The target is a sulfurtransferase of the TusA family, and the sequence shown may be one domain of the protein.

Target sequence: MGEAGEGHGITHRLDVLGFNCPVPVAKTREALEELANGNVLEVLADDPETLQDMPLLIGRGPHALLEVNKEEGEIRFVIEVKA

The site centers on a strand near the target's N-terminus, together with neighboring loops and one face of a helix. The binder is a nanobody, numbered sequentially along its chain rather than by an antibody scheme.

Starting nanobody: QVQLVESGGGLVQPGGSLRLSCAASGSDFSLNRMGWYRQAPGKQRELVAHINSNGYTRYADSVKGRFTISRDNAKNTVYLQMNSLKPEDTAVYYCNEEERSPGLSISLYRVEGNSWGQGTQVTVSS

Predicted starting complex, target first:
Amino acid sequence: MGEAGEGHGITHRLDVLGFNCPVPVAKTREALEELANGNVLEVLADDPETLQDMPLLIGRGPHALLEVNKEEGEIRFVIEVKA
Amino acid sequence: QVQLVESGGGLVQPGGSLRLSCAASGSDFSLNRMGWYRQAPGKQRELVAHINSNGYTRYADSVKGRFTISRDNAKNTVYLQMNSLKPEDTAVYYCNEEERSPGLSISLYRVEGNSWGQGTQVTVSS
Repeated sequence: MGEAGEGHGITHRLDVLGFNCPVPVAKTREALEELANGNVLEVLADDPETLQDMPLLIGRGPHALLEVNKEEGEIRFVIEVKA
Repeated sequence: QVQLVESGGGLVQPGGSLRLSCAASGSDFSLNRMGWYRQAPGKQRELVAHINSNGYTRYADSVKGRFTISRDNAKNTVYLQMNSLKPEDTAVYYCNEEERSPGLSISLYRVEGNSWGQGTQVTVSS
């Protein structure tokens, strides 16, 4: 069936819509620690601070930030897990 | 196993209203992300609305202000109230449940763990 993030092979979705700093980043870190190499995580957020905070989190670690999109207050991150 | 049964579809005139229901069984409904999707003939299935376990909702632009998603965790049921219906809303409407991924995070879902209902037809025609 259809799914969001089709172009990157999304395997997991983290839904942090409605949460504000620091929760979206904290939950993303927690999820990345639980996921396996090769998993692709889609993060759905609406806190605008994630546009700054998420690249900082990912840039400090081994994972790859593949995509960042913002449409009408919804922010979508696509992260490839590299363990 | 998770089973989703949609109901409430039908034929309605433009400007009319319908309320769709989706009854879930065999799942931990209160923790799961629920949604409605629709598919018109010859088109890809598209998102209509989501509601997460905290009750936070999101809508496709084409339905904002006209449709309302809600959930009743005591009845394991998700609803879609559709008002001001237009011919372009004609489609089969599917209920979707995103099952929580194993582990500590309650906001994390497996994409391939999705469950789908059989669909209910909504036809908006004068």

In the starting model, the binder's CDR3 loop pairs its backbone with target Thr11, Arg13 and Asp15, while CDR2 lies against target Leu17 and Asp46. All structures, and all gains or losses in binding, are computed rather than measured. Each variant is made from and compared with the baseline, the best design up to that point. Substitutions are always in the binder.

## Variant 1: position 98

Glu98 to Arg replaces a CDR3 residue that packs against target Arg13 and forms a salt bridge with it. Against the target, the Arg98 form is predicted to perform worse than the baseline. It cannot be placed reliably, probably because an attraction to Arg13 becomes a repulsion between positive charges.

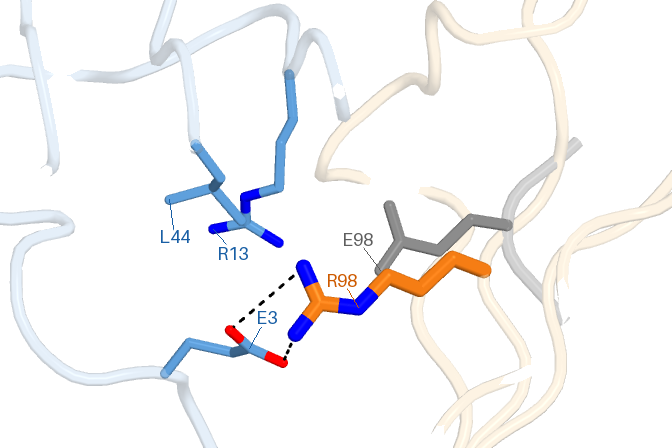
Glu98 to Arg near target Glu3, Arg13 and Leu44, with the old side chain gray, the new one orange and target residues blue. Dashes in these pictures mark polar contacts in a single prediction; only those that persist from model to model count as bonds in the text.

## Variant 2: positions 56 and 111

This variant combines Tyr56 to Arg with Val111 to Asp. Tyr56, in CDR2, rests on target Leu17 and Gly18 and hydrogen-bonds to Asp46. Val111, in CDR3, lies along target Ile10, Thr11 and His12. The pair is predicted to hurt binding, and no dependable pose emerges. Both substitutions put charge where an uncharged side chain packed, so either could be responsible.

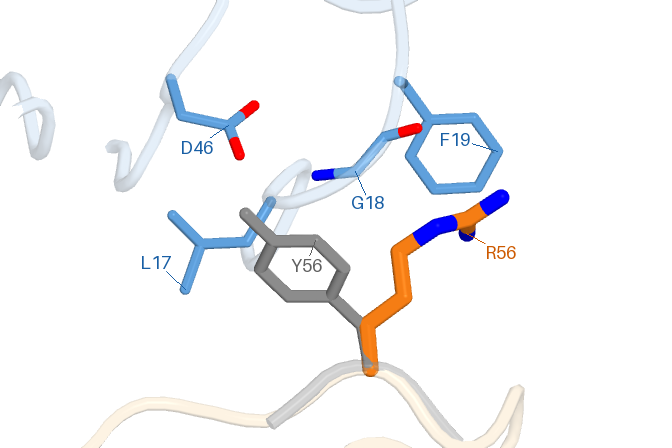
Tyr56 to Arg, laid onto the earlier design's pose, near target Leu17, Gly18, Phe19 and Asp46.

## Variant 3: position 109

Tyr109 to Glu alters a CDR3 residue that pairs its backbone with target Arg13 and packs against Asp15. Binding is expected to decrease relative to the baseline. The model gives no clear placement. Glutamate could in principle attract Arg13, but losing the ring and placing an acid beside Asp15 probably cost more.

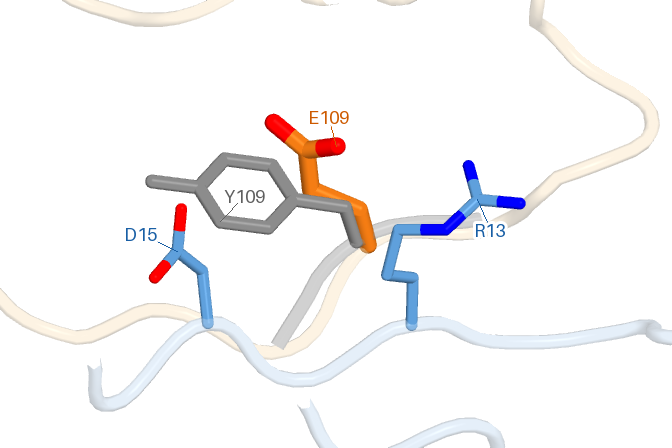
Tyr109 to Glu beside target Arg13 and Asp15.

## Variant 4: positions 56, 103, 104 and 111

The substitutions are Tyr56 to Ala, Gly103 to Arg, Leu104 to Tyr and Val111 to Leu. Tyr56 and Val111 have the contacts described above, Gly103 grazes target Glu34, and the Leu104 backbone hydrogen-bonds to that glutamate. The prediction is that this variant binds worse. Its pose is uncertain. Removing the Tyr56 ring and hydroxyl is a plausible cause, but the CDR3 changes may also contribute.

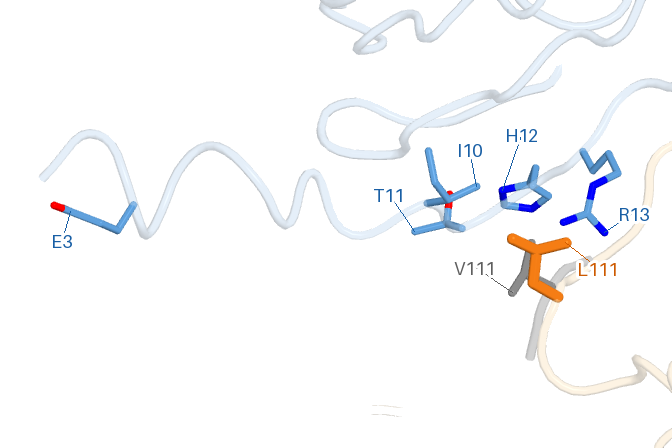
Val111 to Leu near target Ile10, Thr11, His12 and Arg13.

## Variant 5: positions 33, 56, 104 and 109

Arg33 to Asn, Tyr56 to Arg, Leu104 to Asn and Tyr109 to Asn are made together. Arg33, in CDR1, forms a salt bridge with target Asp15 but sits near the like charge of Arg13. The others touch target Leu17, Glu34 and Asp15, respectively. Compared with the baseline, the set is predicted to reduce affinity. No convincing complex forms, perhaps because a salt bridge and both aromatic rings go at once.

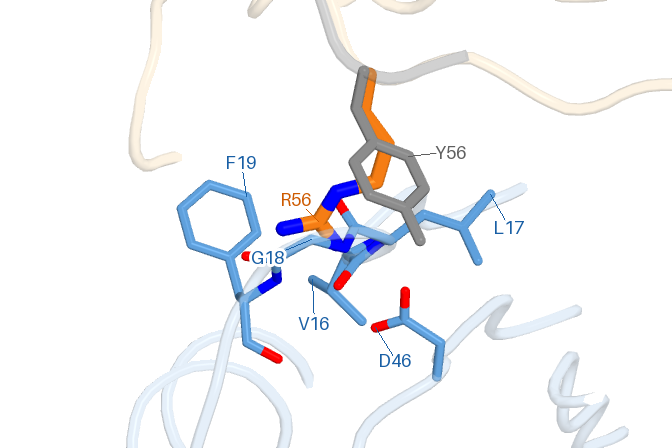
Tyr56 to Arg, laid onto the earlier design's pose, near target Val16, Leu17, Phe19 and Asp46.

## Variant 6: positions 58 and 110

Arg58 to Gln changes a CDR2 residue with no consistent target contact, and Arg110 to Lys changes a CDR3 residue that brushes target Thr11 and His12. Set against the baseline, the variant is modelled as an equivalent binder. Gln58 meets target Leu17 and Glu74, and Lys110 rests on His12. These contacts apparently add little, and the starting design remains the baseline.

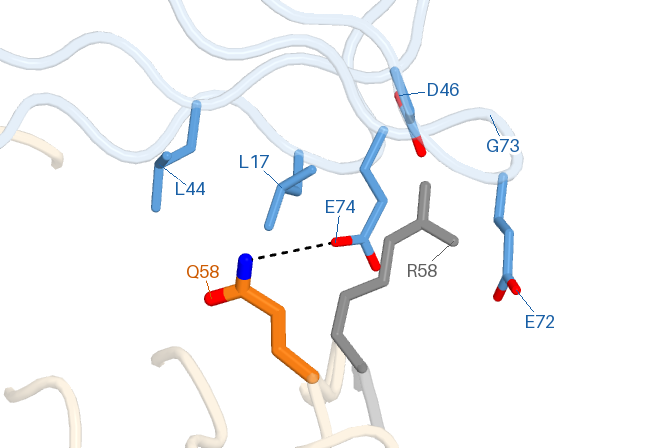
Arg58 to Gln near target Leu17, Asp46, Glu72 and Glu74.

## Variant 7: position 107

Ser107 to Leu alters a CDR3 residue whose backbone hydrogen-bonds to that of target Asp15. The Leu107 form is predicted to perform far better and becomes the baseline.

Leucine keeps the backbone bond and adds packing against target Phe19. Elsewhere, binder Glu112 gains backbone pairing and packing with target Thr11, and Arg33 replaces Glu98 in packing against Arg13. The likely reason for the gain is that leucine covers an aromatic surface that the small, polar serine left unused.

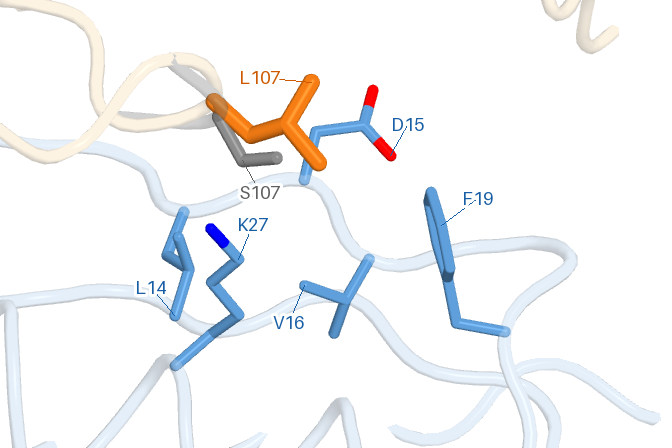
Ser107 to Leu near target Leu14, Asp15, Phe19 and Lys27.

## Variant 8: positions 98 and 107

Glu98 to Arg is paired with Leu107 to Lys, at residues that form the salt bridge to target Arg13 and the contact with Phe19. The pair is predicted to hurt binding severely, leaving no reliable pose. Arg98 was already unfavorable alone. Lysine probably suits the nonpolar Phe19 surface poorly, though its share of the loss is unknown.

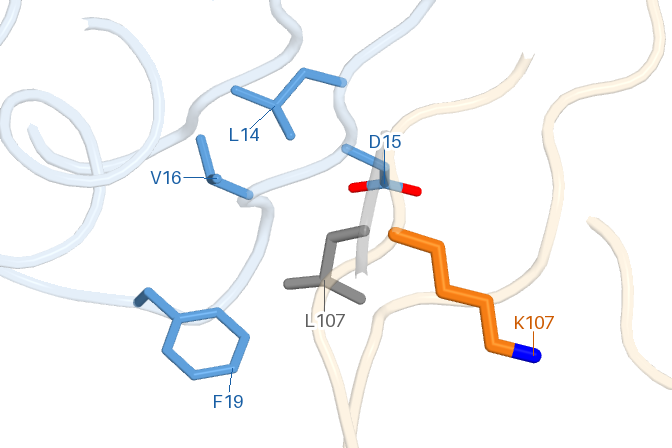
Leu107 to Lys near target Leu14, Asp15, Val16 and Phe19.

## Variant 9: positions 33, 52, 56 and 58

This variant carries Arg33 to Ile, Asn52 to Trp, Tyr56 to Leu and Arg58 to Gln. In the baseline, Arg33 pairs with target Asp15, which Asn52 touches lightly. Tyr56 bonds to target Asp46, and Arg58 now forms a salt bridge with Glu74. Binding is expected to fall sharply. The complex is poorly defined, plausibly because the new side chains cannot replace these polar bonds to acidic residues.

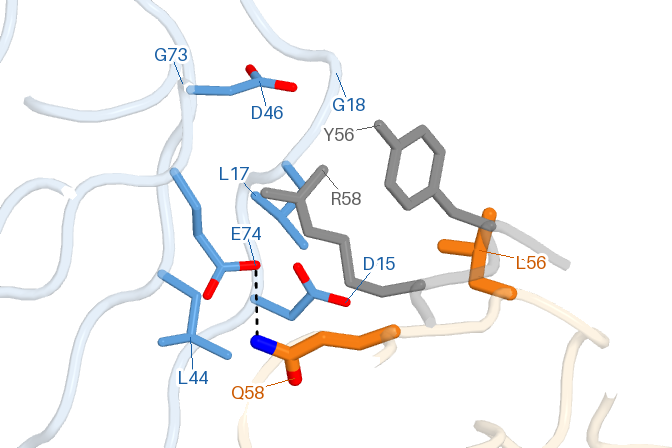
Arg58 to Gln and Tyr56 to Leu near target Asp15, Leu17, Asp46 and Glu74.

## Variant 10: positions 99 and 111

Glu99 to Gln and Val111 to Ile both lie in CDR3. Glu99 has no persistent target contact, while Val111 runs along target Ile10 through Arg13 and pairs its backbone with Thr11. This variant is computed to bind better, and both substitutions are carried forward.

Ile111 keeps the backbone bond and packs against Thr11 through Arg13, while Gln99 stays off the target. The pose also shifts. Binder Arg33 trades its salt bridge with target Asp15 for one with Glu42, Asn52 bonds to Glu74, and Asn54 reaches Leu17. A larger branched side chain may fit the strand better, or removing a negative charge may suit this acidic target. The two effects cannot be separated.

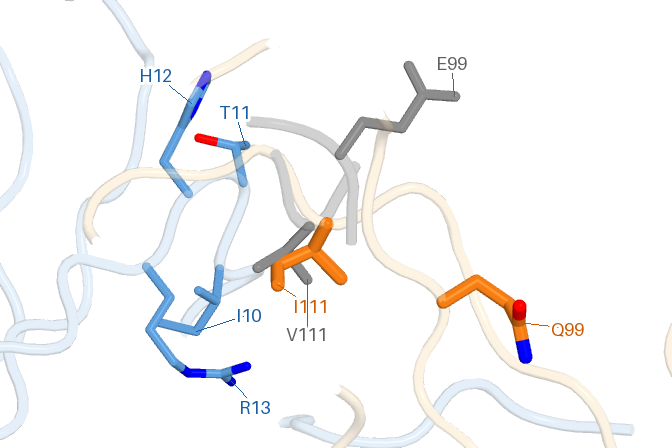
Val111 to Ile and Glu99 to Gln, with target Ile10, Thr11, His12 and Arg13.

## Variant 11: positions 33, 53, 58 and 96

The substitutions are Arg33 to Ala, Ser53 to Asp, Arg58 to Ser and Asn96 to Leu. Arg33 pairs with target Glu42, Ser53 grazes Asp15, and Asn96 makes no lasting contact. Arg58 now forms salt bridges with target Glu71 and Glu74, bonds to Asn69 and packs against Arg76. The set is predicted to reduce affinity greatly, and no trustworthy pose remains. Removing both arginines while adding an acid near Asp15 probably spoils the charge match.

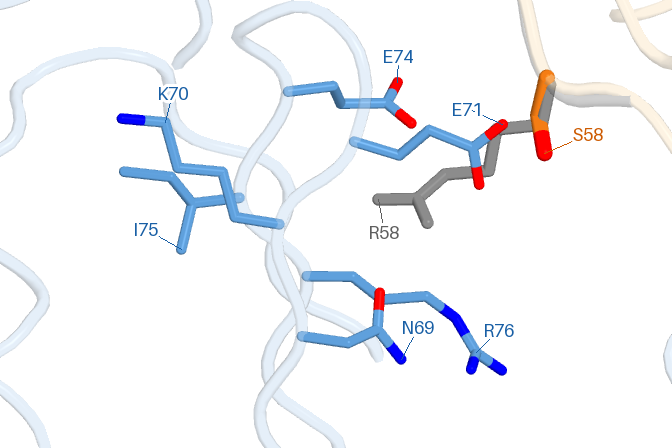
Arg58 to Ser, laid onto the earlier design's pose, near target Asn69, Glu71, Glu74 and Arg76.

## Variant 12: positions 59 and 110

Tyr59 to His accompanies Arg110 to Lys. Tyr59, in CDR2, bonds to target Glu71 through its backbone, and Arg110 lies against His12. The variant is modelled as an equivalent binder and is not adopted. Both contacts persist, suggesting that neither requires the original side chain. New hydrogen bonds from binder His50 to target Glu6 and from Thr57 to Glu72 bring no evident gain.

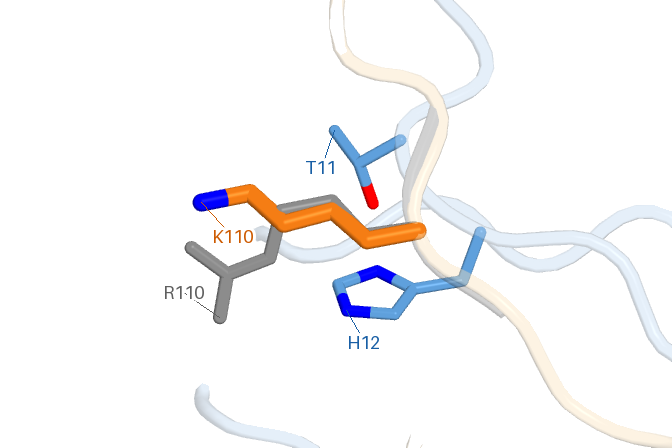
Arg110 to Lys beside target Thr11 and His12.

## Variant 13: positions 52, 56, 57 and 98

Asn52 to Met, Tyr56 to Val, Thr57 to His and Glu98 to Gln are combined. Asn52 bonds to target Glu74, and Tyr56 bonds to Asp46 while contacting Leu17, Gly73 and Glu74. Thr57 skims target Glu72, and Glu98 pairs with Arg13. This form is predicted to perform far worse than the baseline. It has no well-defined placement, probably because it gives up hydrogen bonds, aromatic packing and a salt bridge together.

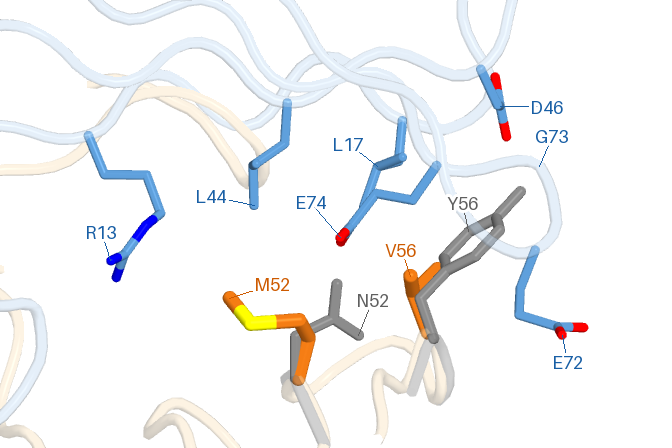
Tyr56 to Val and Asn52 to Met, laid onto the earlier design's pose, near target Leu17, Asp46 and Glu74.

## Variant 14: position 59

Tyr59 to His is tested alone, at the residue whose backbone bonds to target Glu71. It is predicted neither to help nor to hurt binding, and the baseline stands. His59 keeps the bond, as expected for a contact made by the main chain.

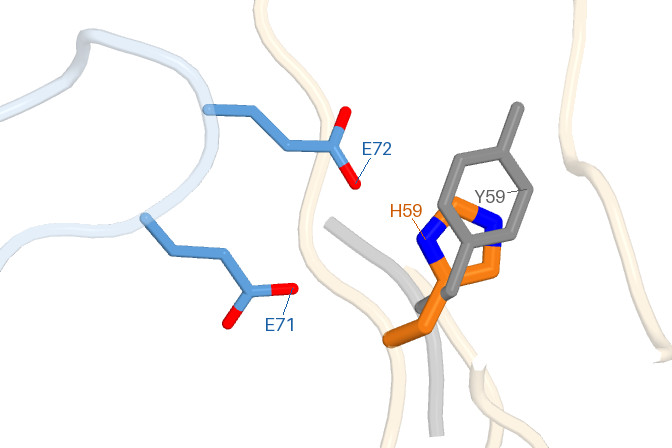
Tyr59 to His beside target Glu71 and Glu72.

## Variant 15: positions 59, 101, 106 and 110

Tyr59 to His and Arg110 to Lys, at the contacts with target Glu71 and His12, are joined by Ser101 to Gly and Ile106 to Pro. The latter two CDR3 positions have no regular target contact. Binding is expected to increase, and all four substitutions enter the baseline.

His59 and Lys110 retain the old contacts, and Gly101 and Pro106 add none, so contacts do not explain the gain. Because the first pair was neutral in variant 12, the glycine, the proline or both are implicated. Glycine permits unusual backbone angles and proline restricts them, which may help CDR3 adopt its bound shape.

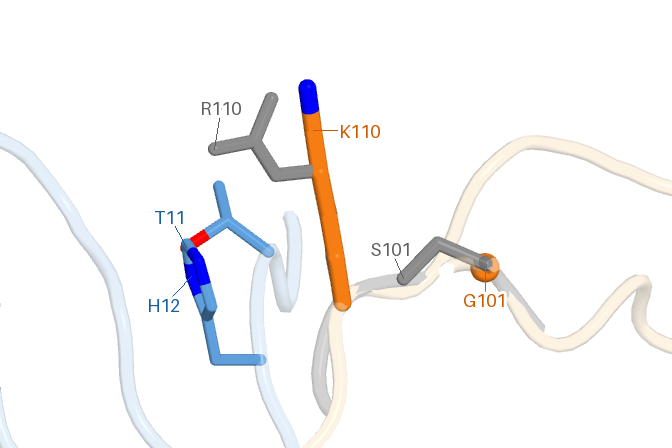
Arg110 to Lys and Ser101 to Gly, with target Thr11 and His12.

## Variant 16: positions 53 and 59

Ser53 to Gly is combined with His59 to Tyr. Ser53 has no stable target contact in this baseline, and the His59 backbone bonds to target Glu71. The prediction is that this variant binds far worse.

Tyr59 keeps the bond and Gly53 stays clear of the target, while binder Tyr56 loses its packing against target Gly73. That small change hardly accounts for the drop. Tyrosine and histidine were interchangeable at position 59 earlier, so Gly53 may be loosening CDR2, although it is not tested alone.

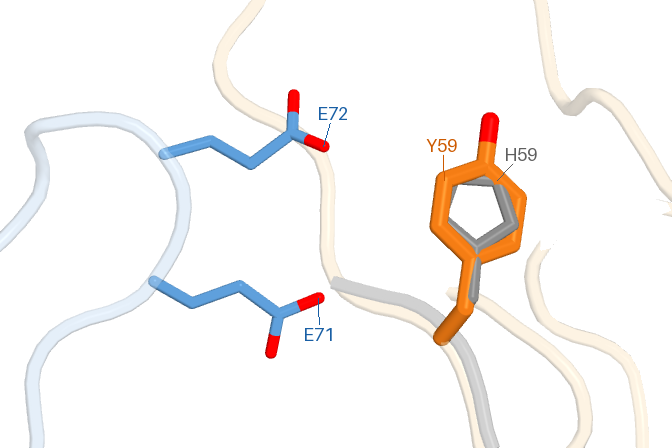
His59 to Tyr beside target Glu71 and Glu72.

## The best design

Variant 15 is the best design overall. It has a confidently modelled interface and is predicted to bind far better than the starting nanobody. It differs from the start by His59, Gln99, Gly101, Pro106, Leu107, Lys110 and Ile111.

Final sequence: QVQLVESGGGLVQPGGSLRLSCAASGSDFSLNRMGWYRQAPGKQRELVAHINSNGYTRHADSVKGRFTISRDNAKNTVYLQMNSLKPEDTAVYYCNEEQRGPGLSPLLYKIEGNSWGQGTQVTVSS

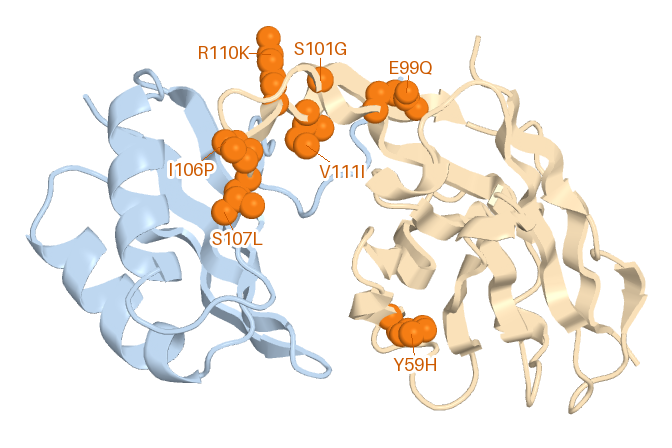
The final complex, with the target pale blue, the binder pale orange and side chains that differ from the start as orange spheres.

## What the target wants from a binder

The predictions favor a CDR3 whose backbone pairs with target Thr11, Arg13 and Asp15 through binder positions 111, 109 and 107, with nonpolar or aromatic side chains along that stretch. The clearest gain comes from leucine at 107, which in the final model packs against target Phe19 and Lys27. Binder Leu108 covers target Leu14 and Ala31, Tyr109 lies against Arg13, and Ile111 follows Thr11 through Arg13.

Around this core, the models favor complementary charges and hydrogen bonds. An acid at binder position 98 pairs with target Arg13, while Arg33 meets target Glu42 and Arg58 meets Glu71 and Glu74. Binder Asn52 bonds to target Glu74, and Tyr56 both covers Leu17 and bonds to Asp46. Every variant replacing Tyr56 is predicted to bind worse, though each carries other substitutions.

Positions 59 and 110 tolerate similar side chains, and Gln99, Gly101 and Pro106 belong to favorable combinations without touching the target steadily. The predictions argue most directly against a positive charge at 98 or an acid at 109. On the weaker evidence of combined substitutions, they also disfavor charge at 107 or 111, glycine at 53, and stripping away the arginines and hydrogen-bond donors that face the target's acidic residues.